# Swapping residues in an antibody Fv against an Aeromicrobium DUF4192 family protein

Target, a DUF4192 family protein from Aeromicrobium: MTSTDLPDVHTTADLERVWRHLIEPLGFGSRQIFAIMLDRDGRVHPSIVNVTDCPAAPDGQMLVNLARSLRSVLDEADPDGSIALLWARPTHAGTRASDIQWVRAITAVSAAHSLGAWPLHTADDSVLRVMSPDDLAA

Starting Fv, numbered sequentially along each chain: VH: EVQLVQSGAEVKKPGSSVKVSCKASGGSFSRSEISWVRQAPGQGLEWMGVIGVRFGQANYAQKFQGRVTITADESTSTAYMELSSLRSEDTAVYYCARHAPRGSDLGSWGQGTLVTVSS VL: NFMLTQPHSVSESPGKTVTISCTRSSGSIGDTDVQWYQQRPGSAPTTVIYENSKRPSGVPDRFSGSIDSSSNSASLTISGLKTEDEADYYCQSLDIYNASRVFGGGTKLTVL

Backbone model:
Amino acid sequence: MTSTDLPDVHTTADLERVWRHLIEPLGFGSRQIFAIMLDRDGRVHPSIVNVTDCPAAPDGQMLVNLARSLRSVLDEADPDGSIALLWARPTHAGTRASDIQWVRAITAVSAAHSLGAWPLHTADDSVLRVMSPDDLAA
Amino acid sequence: EVQLVQSGAEVKKPGSSVKVSCKASGGSFSRSEISWVRQAPGQGLEWMGVIGVRFGQANYAQKFQGRVTITADESTSTAYMELSSLRSEDTAVYYCARHAPRGSDLGSWGQGTLVTVSS
Amino acid sequence: NFMLTQPHSVSESPGKTVTISCTRSSGSIGDTDVQWYQQRPGSAPTTVIYENSKRPSGVPDRFSGSIDSSSNSASLTISGLKTEDEADYYCQSLDIYNASRVFGGGTKLTVL
């Protein structure tokens, strides 16, 4: 399935299938953020936004600038659309405190800029999964 | 464009819980993020938490973690905030607010719900 | 966690200009956007400035916002002051690390 043949996204399960198609095989050279745009009908826009070489701790100015840019893209393409986001980083095994910090920060800036409130996915070199509300509360 | 109408005032005893409703009309409720903000008499605004309506993902201010639950029901276009283990210092006007669709502000506010906690 | 500190009250005559400050206690004021809300007695707040300096539709251009990294603060400036501007004003910014919105303590503007 190519990016132009991606299924429409209406559920978290749909979104995870899209992420697996776009991101697998896993393996990352740096800390990264991926973003995809969905129109109001859940159709996936073929372009992927990728921010590489993210710092170890969340950078507020970087995230606000990213969110503003993504909001602008939505306003141009479909103001009622949404953005889904994924946090990726190298190596294996287990959610780290820095992953929680990054996912919390991305979630907060996404909410503040009305990007669509999709649950964030995470990926490392072994595992792609959704970050649960319990992980964010911890 | 978007209107938020909250449930009526409540008088509660210490130790009990309160659940305030916030019904949205106009605009797209399912794509909305709804914050709850309270204001004690003569005091400033205090943010309590937010919910992304579509997937029910909530986040709470640390001060209220463990006492507040924010939910949404798409079928009735209604958000709820429940605060448990009430104390006299929880006496306040409770507002719901919809995040602005193209800004970082709380763009539309409900009329507020007075919750009075007294013995 | 950081705090946003505002003066408790300010007053000025009609036609004049007033500036309300909002100082961030730790971290940089420029890290996230600053919003300003107006609240009249008995009413819910309404936005007068968002994203540091932008005005929602319907807010007159005599309302302006700015940030200043050297004093680590944001400012709301109201020129051509009118009696209907008498209200409480709150700044608000995002605490990205605690995923929370932080409000300033509020400023009561009196128009004499």

All structures and binding effects described here were computed, not measured.

## VH Ser104→Arg / VL Asp31→Gln

VH Ser104, in CDR-H3, rested against target His113, while VL Asp31, in CDR-L1, grazed target Gly60, Gln61 and Val64. After the swaps to Arg and Gln, the binder was predicted to bind far more loosely.

VH Arg104 added a backbone hydrogen bond with target Ala112 and VL Gln31 met target Gly60, but VL Ile96 lost target Leu63. These small shifts did not explain so large a drop.

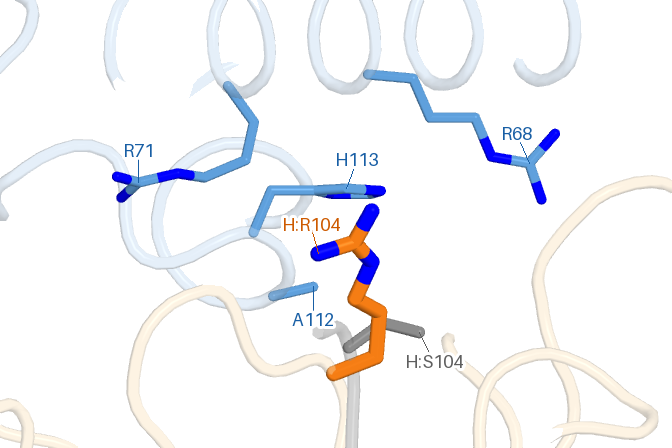
VH Ser104→Arg near target Ala112 and His113, with the old side chain gray, the new one orange and target residues blue. The close-ups each come from a single predicted structure, whose polar contacts are dashed; the text follows the consensus of the predictions, so the two can differ.

## VH Glu33→Ser / VH Gly103→Met

VH Glu33, in CDR-H1, lay against target Ala111 and Ala117, and VH Gly103 skimmed target Ala112 through Ser114. With Ser and Met in their places, modelled binding dropped sharply.

No reliable bound structure emerged. Lost packing or crowding by methionine may have been responsible.

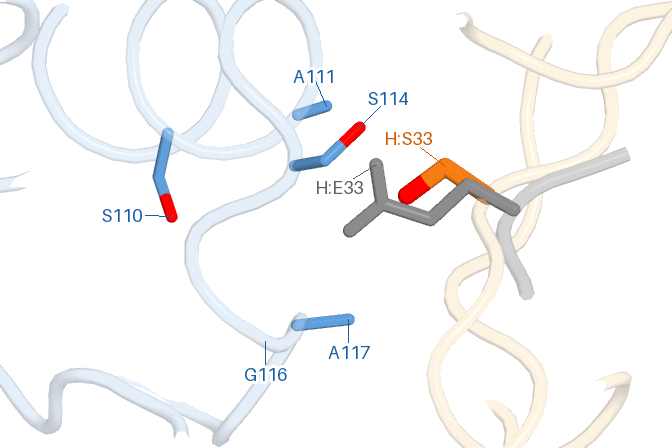
VH Glu33→Ser beside target Ala111 and Ala117.

## VH Arg31→Asn / VH Glu33→Tyr

In CDR-H1, VH Arg31 formed a salt bridge with target Asp80, and VH Glu33 touched target Ala111 and Ala117. The Asn/Tyr mutant was predicted to bind far more avidly than the parent sequence, and replaced it.

VH Asn31 hydrogen-bonded to the backbone of target Asp80. VH Tyr33 covered target Ala111, Ser114, Gly116 and Ala117 and hydrogen-bonded to the Gly116 backbone. A broad ring plausibly suited these small residues, which leave the main chain accessible, although neither swap was tested alone.

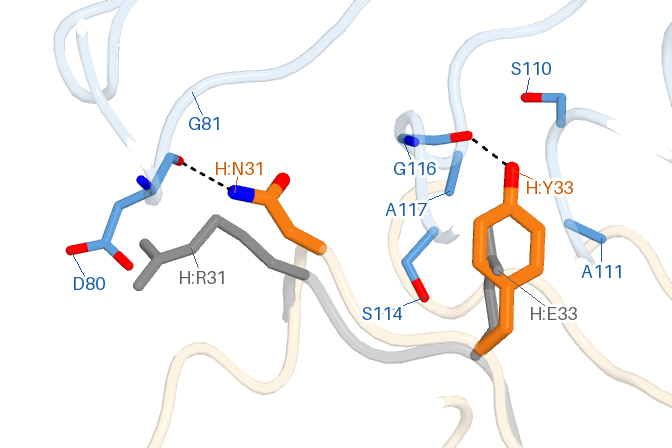
VH Arg31→Asn / VH Glu33→Tyr with target Asp80, Ala111, Ser114 and Gly116.

## VH Ser104→Tyr / VL Arg101→Phe

VH Ser104 contacted target His113, and VL Arg101, in CDR-L3, only just reached target Ala112. The variant with aromatic rings at both positions was expected to bind much less strongly.

Both rings met target Ala112, and VH Tyr104 also touched target Val64 and His113. However, VH Arg102 lost its salt bridge to target Asp75, and VH Phe55 left target Trp118. The added bulk may have displaced existing contacts.

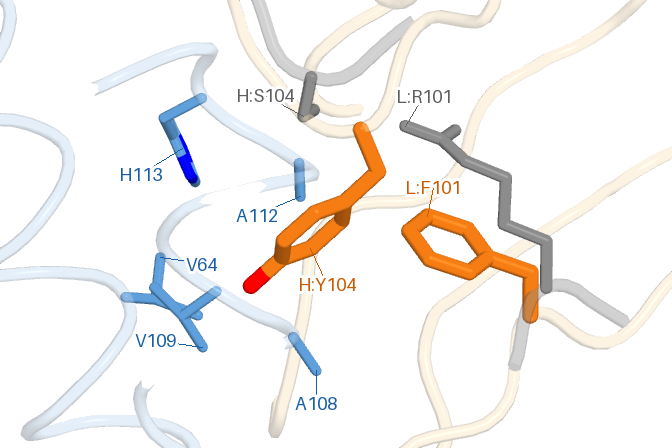
VH Ser104→Tyr / VL Arg101→Phe with target Val64, Ala112 and His113.

## VH Tyr33→Ser / VH Ala100→Val

VH Tyr33 covered the patch around target Gly116, while the backbone of VH Ala100, in CDR-H3, hydrogen-bonded to target Ser114. Introducing Ser and Val gave much looser predicted binding.

VH Val100 kept its backbone bond, but VH Ser33 merely brushed target Ala111. Losing the ring's packing and its hydroxyl's hydrogen bond was a likely cause.

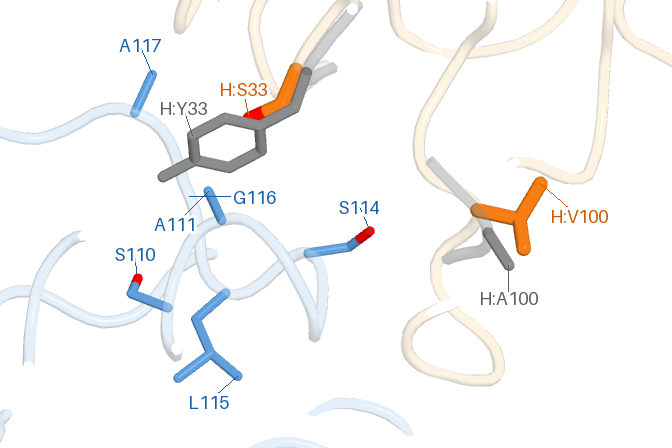
VH Tyr33→Ser / VH Ala100→Val near target Ala111, Ser114 and Gly116.

## VH Tyr33→Glu / VH Arg102→Lys

VH Tyr33 lay over target Ala111, Ser114, Gly116 and Ala117, and VH Arg102 paired with target Asp75. After the swaps to Glu and Lys, the binder was predicted to bind more loosely.

VH Glu33 hydrogen-bonded to the backbone of target Gly116 and Ala117 but no longer packed against them, and VH Lys102 scarcely reached target Asp75. Hydrogen bonds apparently did not make up for the lost contacts.

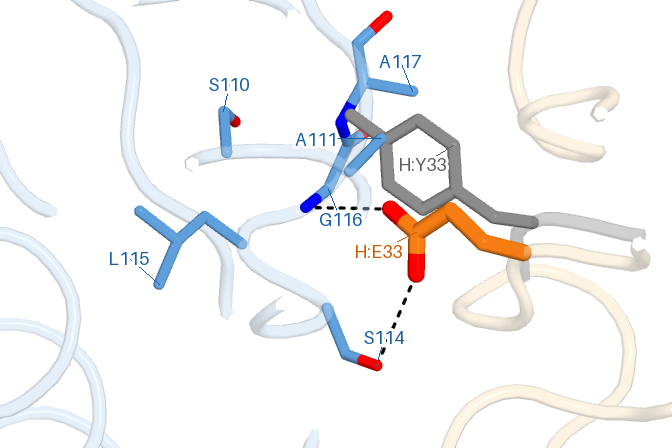
VH Tyr33→Glu beside target Ser114, Gly116 and Ala117.

## VH Phe55→Tyr / VL Ile96→Val

VH Phe55, in CDR-H2, leaned on target Ala117, Trp118 and Pro119, and VL Ile96, in CDR-L3, on target Pro58 and Ala105. With Tyr and Val, modelled binding held roughly steady, and the parent sequence was kept.

VH Tyr55 retained only target Pro119, whereas VL Val96 touched target Gly60, Ala105 and Val109. Gains and losses may have cancelled.

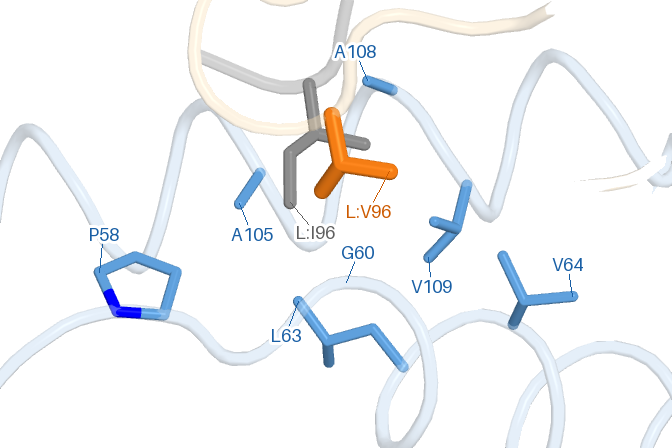
VL Ile96→Val among target Pro58, Gly60, Ala105 and Val109.

## VH Ala100→Thr / VL Gly30→Thr

VH Ala100 held target Ser114 through its backbone, and VL Gly30, in CDR-L1, grazed target Gln61. The double threonine mutant was expected to bind less avidly than the parent sequence.

Both contacts persisted, leaving no clear explanation. Branched side chains may have strained loops that favored small residues.

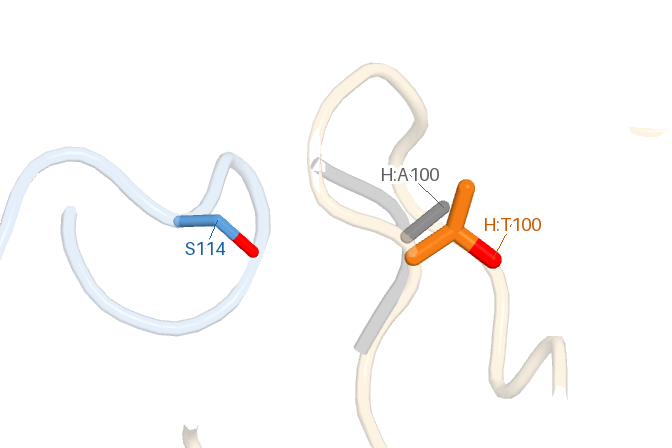
VH Ala100→Thr next to target Ser114.

## VH Gly52→His / VH Arg102→Ser

VH Gly52, in CDR-H2, hardly touched target Ala117, while VH Arg102 made its salt bridge with target Asp75. The His/Ser variant was predicted to bind more strongly, and it became the parent sequence.

VH His52 settled against target Gly116 and Ala117, and VH Phe55 gained target Gly116 while releasing Pro119. VH Ser102 hydrogen-bonded to target Asp75, so the salt bridge was dispensable in this combination. Histidine may have filled a gap while serine kept a polar contact with a less flexible side chain; their separate contributions remained unknown.

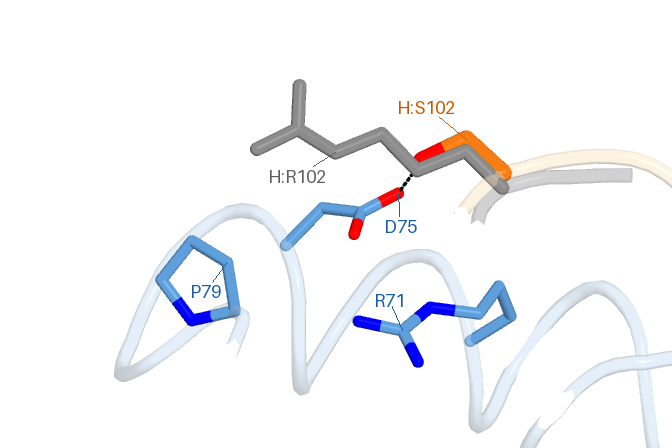
VH Arg102→Ser with target Arg71, Asp75 and Pro79.

## VH Phe55→Val / VL Asp31→His

VH Phe55 now spanned target Gly116, Ala117 and Trp118, and VL Asp31 shared a backbone hydrogen bond with target Gln61. Introducing Val and His led to much looser computed binding.

VL His31 kept that bond and added packing against target Gln61, but VH Val55 reached only target Ala117. Valine was probably too short to replace the ring.

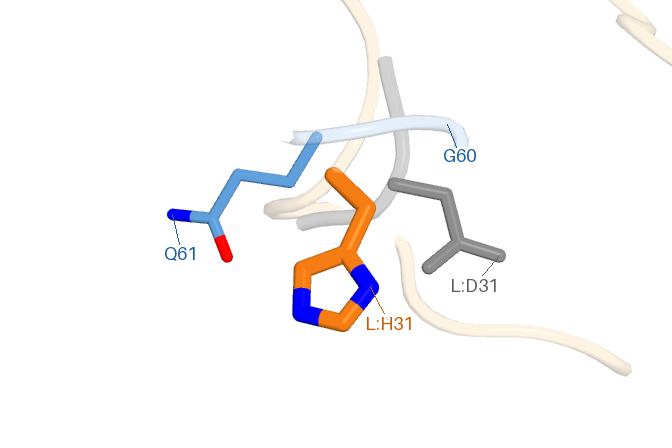
VL Asp31→His beside target Gly60 and Gln61.

## VH Phe55→Tyr / VH Ala100→Gly

Both residues gripped the same target loop, VH Phe55 at Gly116 through Trp118 and VH Ala100 at Ser114. After the swaps to Tyr and Gly, the binder was expected to bind far more loosely.

VH Tyr55 shifted toward target Pro119, and VH Gly100 lost the bond to target Ser114. Hydrogen bonds from VH Asn31 and VH His99 to the target backbone also vanished. A more flexible CDR-H3, a displaced ring or both may have unsettled the fit.

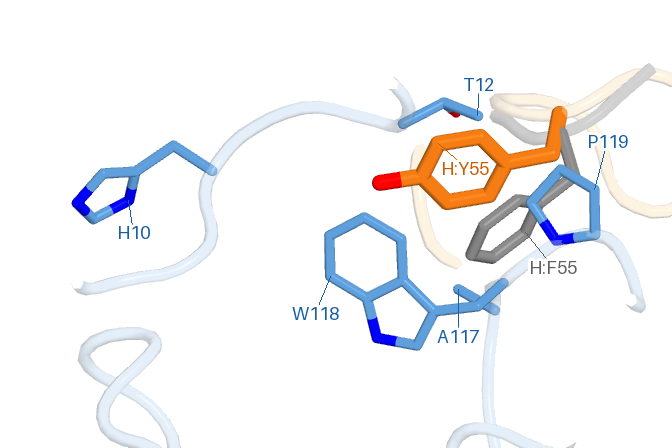
VH Phe55→Tyr near target Ala117, Trp118 and Pro119, with the old binder laid onto the new pose.

## VH Phe55→Tyr / VL Asp33→Val

VH Phe55 sat on target Gly116 through Trp118, and VL Asp33, in CDR-L1, formed a salt bridge with target Arg68. With Tyr and Val, modelled binding fell steeply.

The mutant could not be placed on the target with confidence. Valine cannot pair with arginine's charge, which may have contributed.

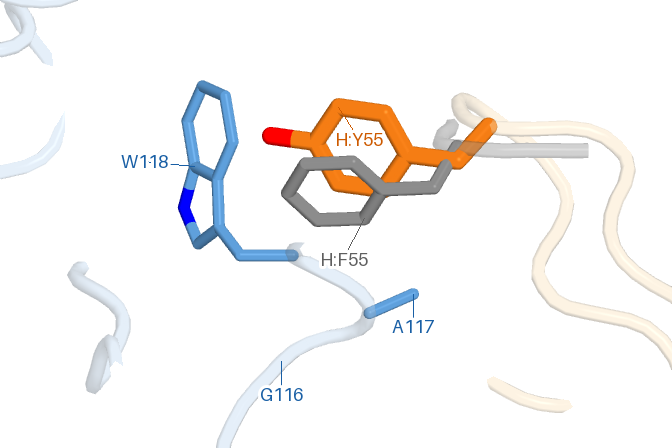
VH Phe55→Tyr with target Gly116, Ala117 and Trp118.

## VH Ala100→Gly / VL Asp33→Val

VH Ala100 bonded to target Ser114, and VL Asp33 paired with target Arg68. The Gly/Val mutant was predicted to bind far less avidly than the parent sequence.

Again the bound arrangement was uncertain. Both mutants carrying VL Val33 behaved this way, suggesting that the salt bridge helped anchor the Fv, though each had a second swap.

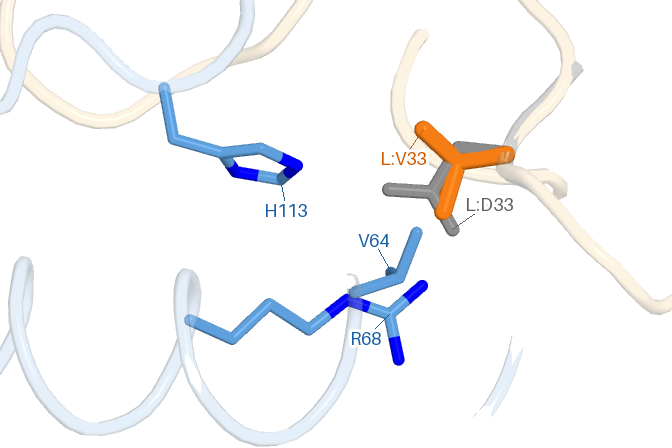
VL Asp33→Val near target Val64, Arg68 and His113, with the variant laid onto the earlier design's pose.

## VH Gln57→Ile / VL Ile96→Val

VH Gln57, in CDR-H2, lightly brushed target Thr107, Ala117 and Pro133, while VL Ile96 rested on target Ala105. The Ile/Val variant was expected to bind much less strongly.

VH Ile57 still grazed target Ala117, and VL Val96 kept target Ala105. VH Phe55 lost target Gly116, but that hardly accounted for the size of the decline.

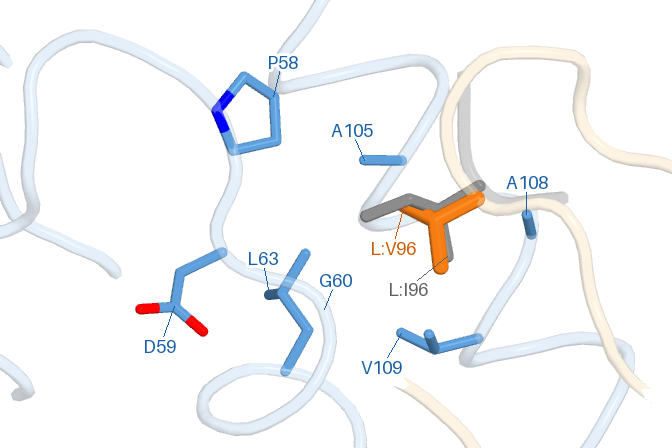
VL Ile96→Val near target Gly60, Ala105 and Val109.

## VH Phe55→Tyr / VL Ile96→Val, revisited

This pair returned in a parent sequence carrying VH His52 and VH Ser102, where VH Phe55 touched target Gly116 through Trp118 and VL Ile96 touched target Ala105. Introducing it here gave much looser predicted binding.

VL Val96 added target Gly60, but VH Tyr55 and VH His52 both lacked contact with target Gly116. VH Asn31 lost its bond to target Asp80, and VL Glu51 its salt bridge to target Arg68. Swaps that were once neutral had become costly, perhaps because VH His52 left the neighboring ring less room to adjust.

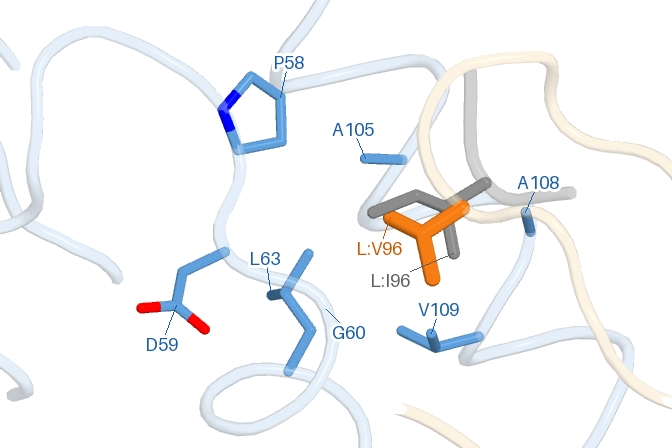
VL Ile96→Val with target Gly60, Leu63 and Ala105.

## VH Tyr33→His / VH Phe55→Trp

VH Tyr33 and VH Phe55 converged on target Gly116, with the tyrosine also touching target Ala111 and Ser114. With His and Trp, modelled binding dropped sharply.

VH His33 lost target Ser114 and the hydrogen bond to Gly116, while VH Trp55 kept only target Ala117 and Trp118. Ring shape and reach seemed to matter more than aromatic character alone.

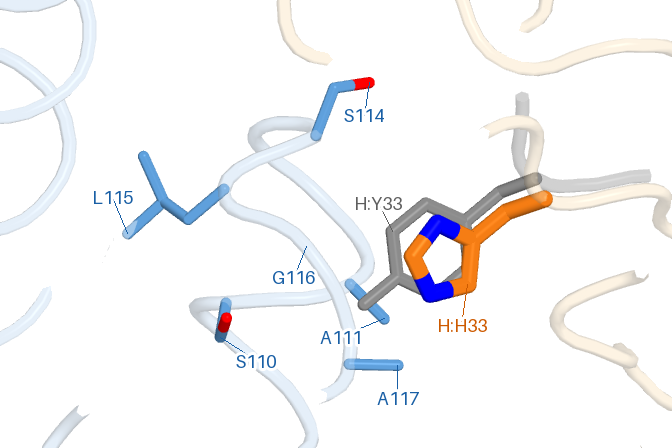
VH Tyr33→His beside target Ala111, Ser114 and Gly116.

## The resulting design and what the target favored

The best design carried VH Arg31→Asn / VH Glu33→Tyr / VH Gly52→His / VH Arg102→Ser. It had a confidently modelled interface and was predicted to bind far more strongly than the starting Fv.

Final sequence: VH: EVQLVQSGAEVKKPGSSVKVSCKASGGSFSNSYISWVRQAPGQGLEWMGVIHVRFGQANYAQKFQGRVTITADESTSTAYMELSSLRSEDTAVYYCARHAPSGSDLGSWGQGTLVTVSS VL: NFMLTQPHSVSESPGKTVTISCTRSSGSIGDTDVQWYQQRPGSAPTTVIYENSKRPSGVPDRFSGSIDSSSNSASLTISGLKTEDEADYYCQSLDIYNASRVFGGGTKLTVL

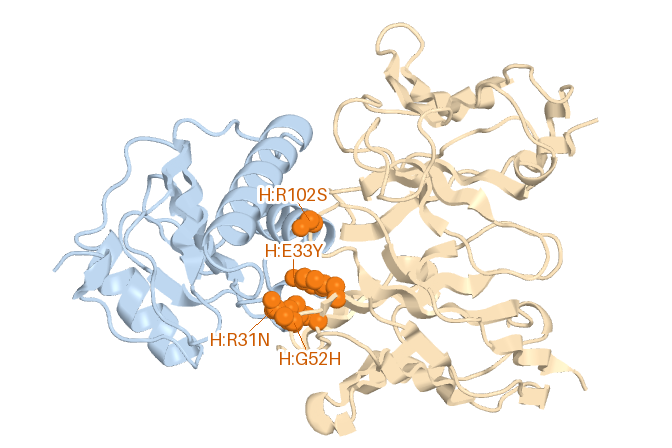
The final complex, with the target pale blue, the binder pale orange and side chains that differ from the start as orange spheres.

The predictions favored close coverage of the target's Ser114 to Trp118 loop by VH Tyr33, VH His52 and VH Phe55, all meeting at target Gly116. They also favored hydrogen bonds to the target backbone from VH Asn31, VH Tyr33 and VH His99. Neutral polar side chains at VH 31 and VH 102 sufficed opposite target Asp80 and Asp75. On the target's helices, the preferred design kept acidic VL Asp33 and VL Glu51 against Arg68, and aliphatic VL Leu94 and VL Ile96 against the patch of Ala105, Ala108 and Val109.

Because swaps came in pairs, warnings about single positions remained inferences. The predictions argued against replacing VH Tyr33, altering VH Phe55 once VH His52 was present, exchanging VH Ala100 for glycine or a branched residue, enlarging VH Ser104, and removing the charge of VL Asp33.